Interviewer: We start with a 77-residue minibinder against an NB-ARC domain-containing protein from Solanoideae, possibly just one domain of that protein.

The target sequence is: MVGRDDQRKWLVEDLTRSYSGETKVILIMGMGGIGKTTLENEVYNDVCIHSHFDVCAWDTVSQQHNVKEILLSLLHSTNGETFGMNNEAELANILQKNLKGKRNLTVLDDMWNSKAWDDVRLCFPSENKESGILLTTRNNELARYVGTENLFVTPCILG

The starting design is: MSLLEELIEIVAKELNSERAILQFIQAMNALKGLFKDYENAGYKAKDFELTYVYDKNGEPLMVTIKLGDKRIRILFQ

This is the structural model for those sequences.
């Protein structure tokens, strides 16, 4: 409990701090156990997060998910509907319209490789003030690839 | 001695908790590719700013490894 509250508060502060108009990307690299998932959930459910952001969306990324399935999950989280629209480009356009000009937080839980990240990243508005992406992964090569200025590492509990 | 190993040695001397030291080593080993990139770019351990946060009982909570605008924060469990 103690210590975990501090870690949550640090992430919430980073996500809600005003920036120069670019969407923030914060990456949590979890090394096993439940540390990254617990922290991620505590941040997503924090009252300050919901007070700050107009839209909060979450997708737990499966290795079996393709980009279209990720977009559908995010659109569902934002109450967007995509009846009759089947291609990836149409879904990405709808998502961008739903998020543009809003303060949004998107959680991409357990992203598995750089290809998936590259494809999904292009579907977000390029400039959206006070918006953020909280990306979590167990893949240390993705952490290296993303190159964010904000990397958190949650080591595995060793006993 | 590699950049990774040197940073581990510096931090291990500072941390007064075997639990935190082992977790730090685990985290740094997972980041060995990243720190090899820094080493190949010519960075030395002295180029990194290291900061430490402890709880009220003196137990480590976080180590921050900073290079310019980049921050790697290791959150002890």
């Amino acid at each position: 409990m103690v210590g975990r509250d501090d870690q949550r508060k640090w992430l919430v502060e980073d996500l809600t701090r005003s920036y120069s108009g670019e969407t923030k990307v914060i990456l949590i690299m979890g090394m096993g156990g439940i540390g990254k998932t617990t922290l991620e959930n505590e941040v997503y459910n924090d009252v300050c997060i919901h007070s700050h952001f107009d839209v909060c969306a979450w997708d737990t990324v499966s290795q079996q998910h393709n980009v279209k399935e990720i977009l559908l999950s995010l659109l569902h989280s934002t109450n967007g509907e995509t009846f009759g629209m089947n291609n990836e480009a149409e879904l990405a356009n709808i998502l961008q319209k739903n998020l543009k000009g809003k303060r949004n937080l998107t959680v991409l839980d357990d992203m598995w490789n750089s290809k998936a990240w590259d494809d999904v990243r292009l579907c977000f508005p390029s400039e959206n003030k006070e918006s953020g992406i909280l990306l979590t992964t167990r893949n240390n090569e993705l952490a290296r690839y993303v190159g964010t200025e904000n990397l958190f590492v949650t080591p595995c509990i060793l006993g | 001695m590699s950049l990774l190993e040197e940073l581990i040695e510096i931090v291990a001397k500072e941390l007064n908790s075997e639990r935190a030291i082992l977790q730090f080593i685990q985290a740094m080993n997972a980041l060995k590719g990243l720190f090899k990139d820094y080493e190949n770019a010519g960075y030395k351990a002295k180029d990194f700013e290291l900061t430490y946060v402890y709880d009220k009982n003196g137990e480590p909570l976080m180590v921050t490894i900073k290079l310019g605008d980049k921050r790697i924060r290791i959150l002890f469990q």

How does the binder sit?

Designer: Its third strand pairs with a target strand, through backbone hydrogen bonds from binder R71, R73 and L75 to target E149, L151 and V153. Its second helix lies against target M29, M31 and P155, while binder V53, L61, M62 and L75 gather around target W10. Salt bridges join binder D37 to target R144 and binder R73 to target D14. All structures and outcomes here are computed, with verdicts drawn from predicted interface scores instead of measured affinities.

Interviewer: Each trial mutates the running best, for now the starting design. What does K32R do?

Designer: It is predicted to be neutral. This position in the binder's second helix has no lasting target contact as lysine or arginine, and the charge stays positive. The mutation is not kept.

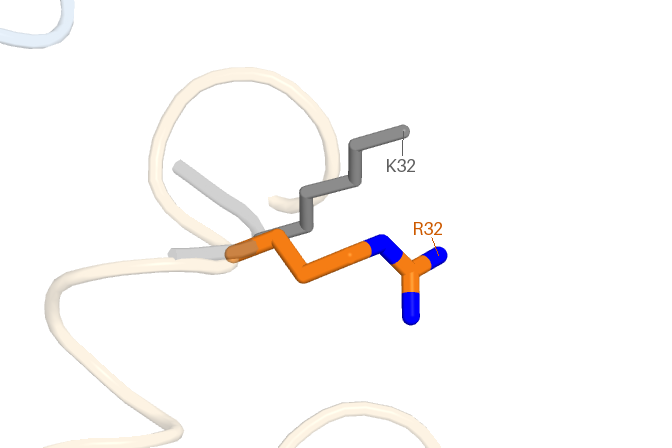
K32R with no target residue close enough to draw; close-ups show the old side chain in gray, the new in orange and any target residues in blue. Only one of the repeated predictions is pictured each time, with dashes for its possible hydrogen bonds; the text goes by what most predictions agree on, which may be fewer bonds.

Interviewer: And A12S, in the first helix?

Designer: The calculation has no real preference. Neither alanine nor serine engages the target, so the added hydroxyl has no partner there. Alanine stays.

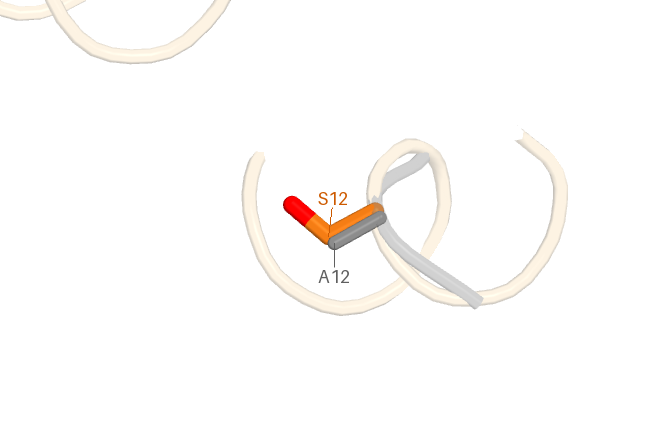
A12S, with no target residue near enough to show.

Interviewer: What about L22N, in the second helix?

Designer: It is inferior by the score and is dropped. Neither side chain holds a steady contact with the target, so the contacts don't explain the loss.

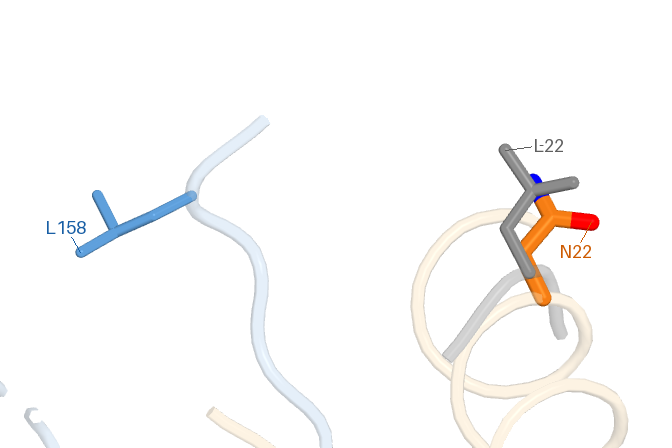
L22N, shown with target L158.

Interviewer: How does D37N fare?

Designer: The calculation disfavors it. Asparagine still touches target R144 but lacks the charge for a salt bridge. Binder R71 gains a backbone hydrogen bond to target N150, while binder Q26 loses contact with target M31 and P155 and its hydrogen bond to C156. The charge pair may help seat the whole second helix, and D37 is retained.

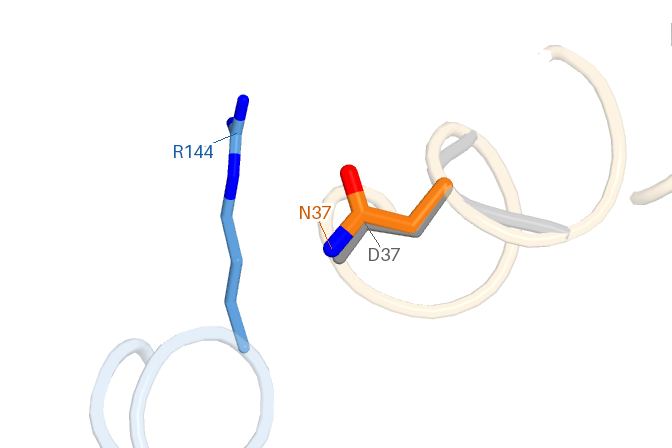
D37N with target R144, the old binder overlaid on the new pose.

Interviewer: What happens with I74A, in the third strand?

Designer: It is predicted to be strongly deleterious. Isoleucine rests against target P155, whereas alanine only grazes target V153. Binder L31 picks up contact with V153, but binder Q26 no longer nestles against target M31, P155 and C156. I infer that isoleucine's hydrophobic bulk supports both the strand and the helix here, and it stays.

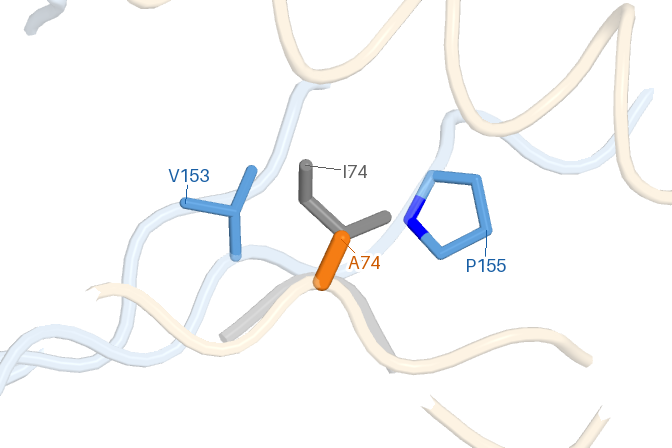
I74A beside target V153 and P155.

Interviewer: And L31W?

Designer: That is far inferior by the score. In the second helix, leucine fits against target M29 and L151. With tryptophan the complex cannot be placed reliably, so there are no new contacts to interpret. The large ring plausibly overfills the space, and leucine remains.

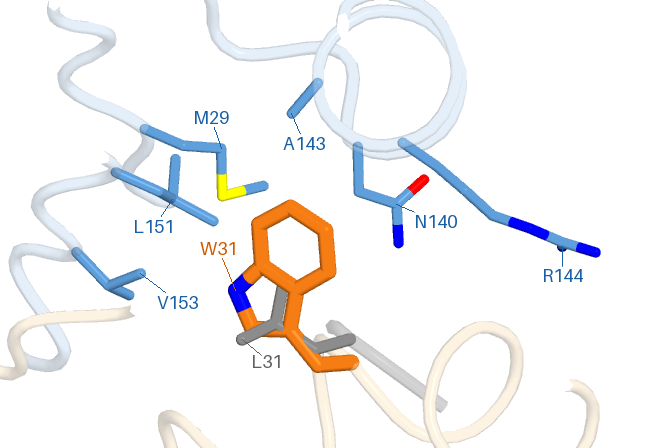
L31W among target M29, N140, A143, R144, L151 and V153.

Interviewer: What does the calculation make of Q26L?

Designer: It disfavors it. Glutamine in this helix position lies against target M31, P155 and C156 and hydrogen-bonds to the C156 backbone. Leucine cannot make that bond and touches target L158 instead, while binder Q77 loses target P155. A polar tip seems to suit this loop better than a purely hydrophobic one, so Q26 stays.

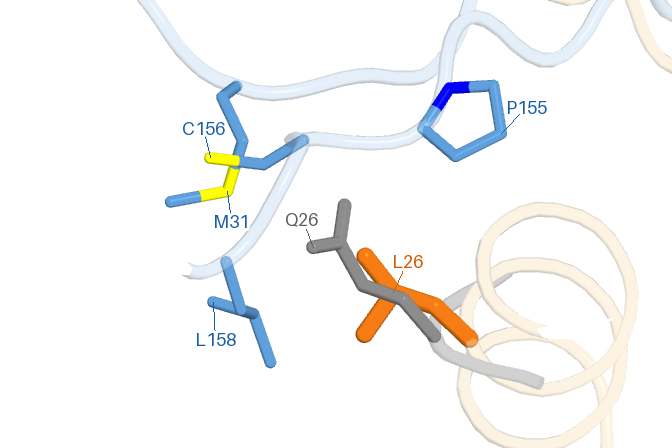
Q26L with target M31, P155, C156 and L158.

Interviewer: How about F76M, in the binder's tail?

Designer: The prediction is neutral. Position 76 hydrogen-bonds to target Q7 through its backbone, which methionine does just as phenylalanine did. The mutation is not carried forward.

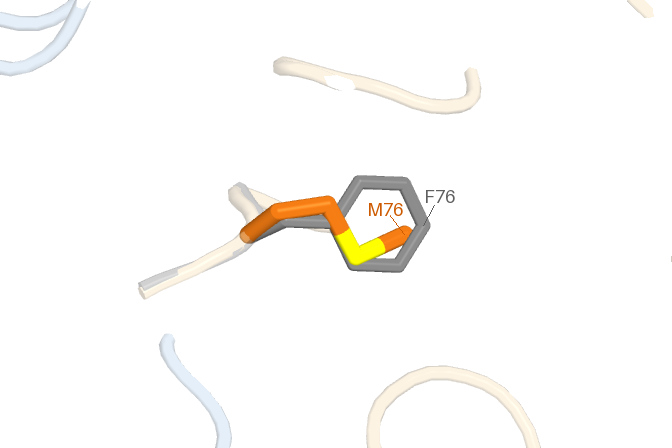
F76M, with no target residue within drawing range.

Interviewer: And L34F, in the second helix?

Designer: It comes out about level by the score. Leucine only brushes target R144, whereas phenylalanine settles against target A143, R144 and L151. Binder L31 also reaches target V153, and binder Q77 gains a hydrogen bond to target R4. Extra contact need not improve a prediction, and leucine is kept.

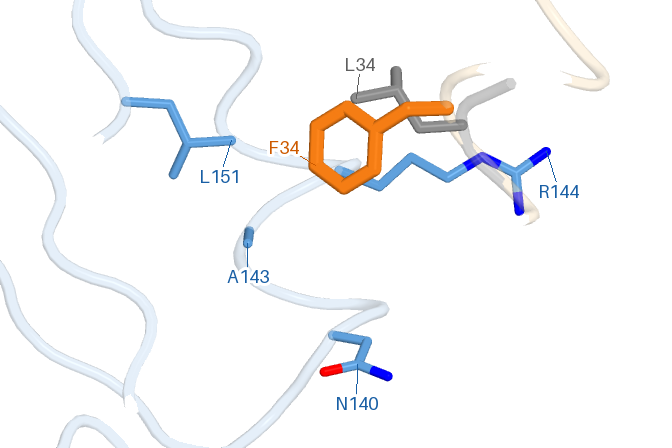
L34F near target N140, A143, R144 and L151.

Interviewer: What about Q77M, at the C-terminus?

Designer: The calculation strongly disfavors it. Glutamine touches target P155 and I157, and methionine keeps only I157. Binder L31 gains target V153, but binder Q26, L61 and I74 lose target M31, W10 and P155, respectively. The spread of losses suggests that glutamine helps settle the overall pose, and it is retained.

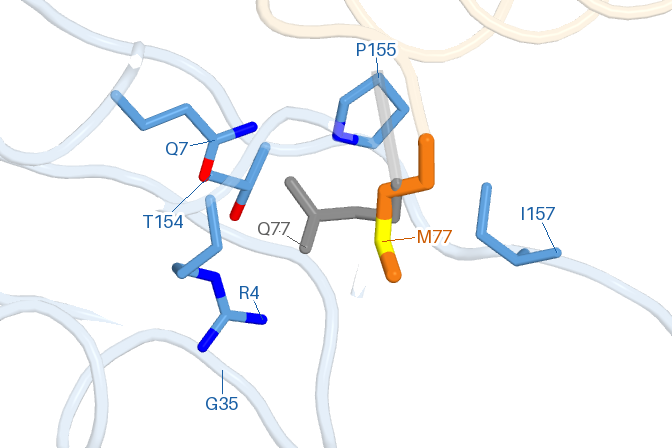
Q77M with target R4, Q7, G35, T154, P155 and I157.

Interviewer: How does R71K, in the third strand, turn out?

Designer: It is superior by the score and becomes the running best. The backbone hydrogen bonds to target E149 and L151 persist, and binder R73 gains a hydrogen bond to target N150. Lysine keeps the charge with a smaller head group, which may let neighboring residues settle better, though the contacts give only a hint.

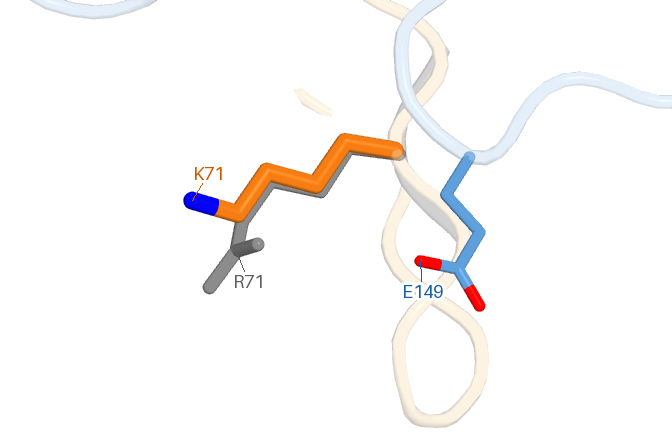
R71K beside target E149.

Interviewer: With K71 in place, what does D69K do?

Designer: It is predicted to be beneficial. Aspartate in this binder loop puts a negative charge close to target E149, which is also negative. Lysine lies against E149 instead, though no salt bridge appears. Relief of repulsion is the likely reason, and the running best now carries R71K+D69K.

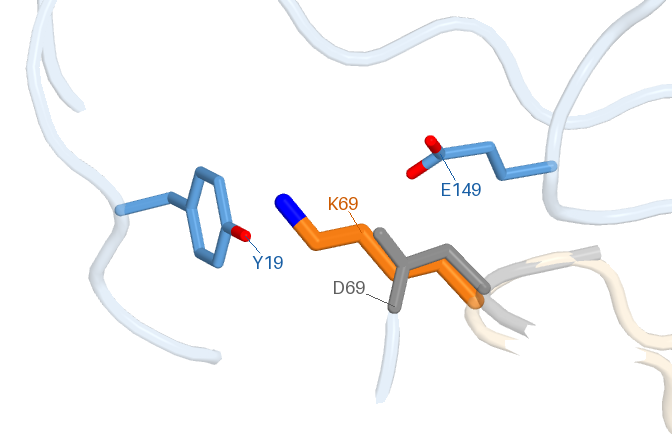
D69K with target Y19 and E149.

Interviewer: And A27G?

Designer: This one is predicted to be deleterious and is discarded. Alanine's methyl group sits against target V153, while glycine only skims target V153 and P155. Binder L31 gains contact with V153, and binder R73 ends up near the like-charged target R17. Glycine probably leaves a gap, and it also tends to destabilize helices like this one.

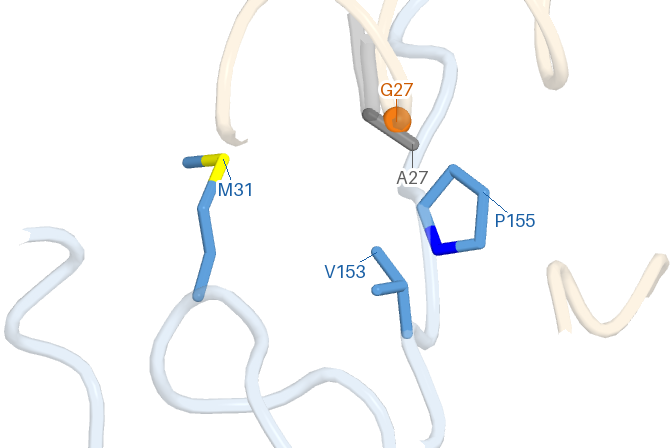
A27G with target M31, V153 and P155.

Interviewer: What about L22D?

Designer: The score is essentially unchanged, so leucine stays. In the running best it touches target L158, and aspartate gives that up, which suggests the contact is dispensable. The contacts don't explain why asparagine was disfavored here and aspartate is not, though the two were tried in different backgrounds.

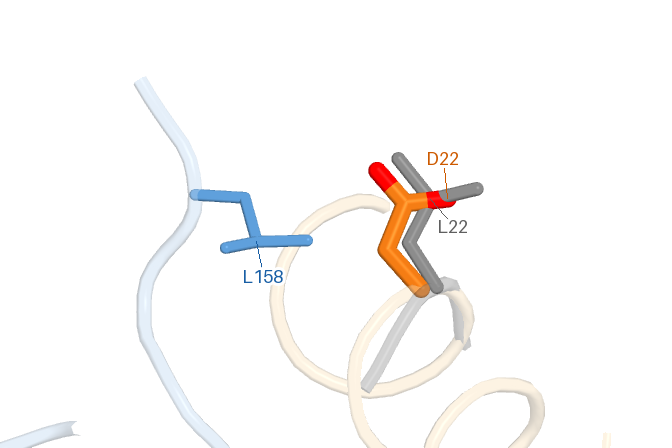
L22D, shown with target L158.

Interviewer: How does K71Y compare?

Designer: It is inferior by the score. Tyrosine preserves the strand pairing, removes lysine's positive charge from near target R17, hydrogen-bonds to target D14 and N150, and leans against N150 and F152. However, binder K69 loses its contact with target E149. The ring may disturb that loop, but the contacts alone don't account for the outcome. K71 remains.

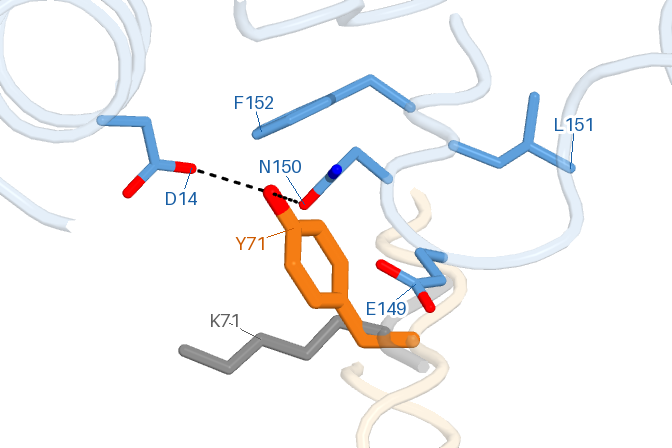
K71Y among target D14, E149, N150, L151 and F152.

Interviewer: And F76Y?

Designer: The calculation disfavors it, and phenylalanine stays. The backbone hydrogen bond to target Q7 survives, but binder Q26 and A30 lose target M31, and binder Q77 loses the hydrogen bond to target R4 that it has in the running best. Since methionine was tolerated earlier, the added hydroxyl may be the problem, perhaps by shifting the binder's own packing.

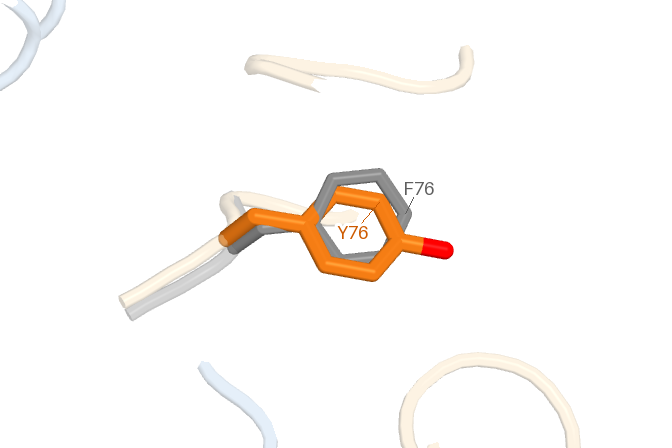
F76Y, with no target residue close enough to appear.

Interviewer: What does K69V do?

Designer: It is predicted to be neutral, so lysine is kept. Valine also rests against target E149. That an uncharged residue does about as well suggests the earlier gain came mainly from removing aspartate's negative charge.

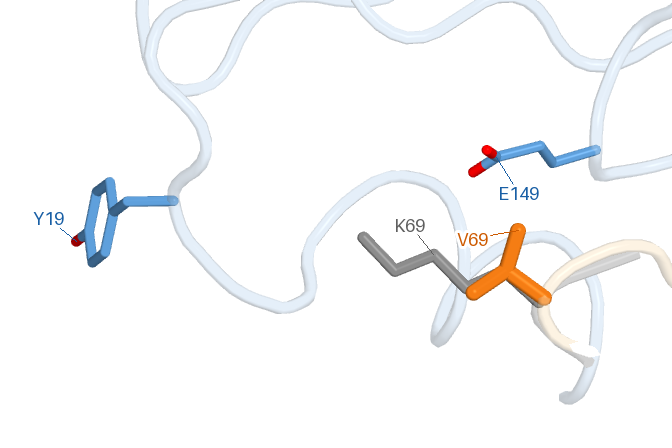
K69V with target Y19 and E149.

Interviewer: Which design is best overall?

Designer: The one carrying R71K+D69K. It is far superior to the start by the score, and its interface is predicted with confidence.

Its sequence is: MSLLEELIEIVAKELNSERAILQFIQAMNALKGLFKDYENAGYKAKDFELTYVYDKNGEPLMVTIKLGKKKIRILFQ

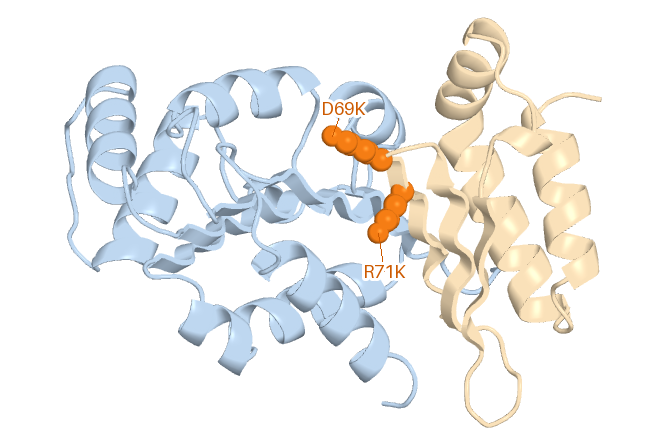
The whole final complex, with the target in pale blue, the binder in pale orange and the side chains that differ from the start as orange spheres.

Interviewer: So what does this target want from a binder?

Designer: The predictions favor a strand paired along target E149 to V153, with a helix alongside. On that strand, they prefer lysine to arginine or tyrosine at binder position 71, and isoleucine's bulk at 74, against target P155. In the preceding loop, position 69 can be lysine or valine, but an acid near target E149 is disfavored. Binder R73's salt bridge to target D14 and the hydrophobic cluster around target W10 persist in the final model, though no trial mutates those residues.

On the binder's helix, the predictions favor glutamine at 26 to reach the target C156 backbone, alanine at 27 against target V153, leucine at 31 against target M29 and L151, and a negative charge at 37 facing target R144. In the tail, they favor glutamine at 77 and a nonpolar side chain at 76.

They argue against stripping back the side chains at 27 or 74, putting tryptophan at 31, replacing either of those glutamines with a hydrophobic residue, or adding contacts on the assumption that more must be better.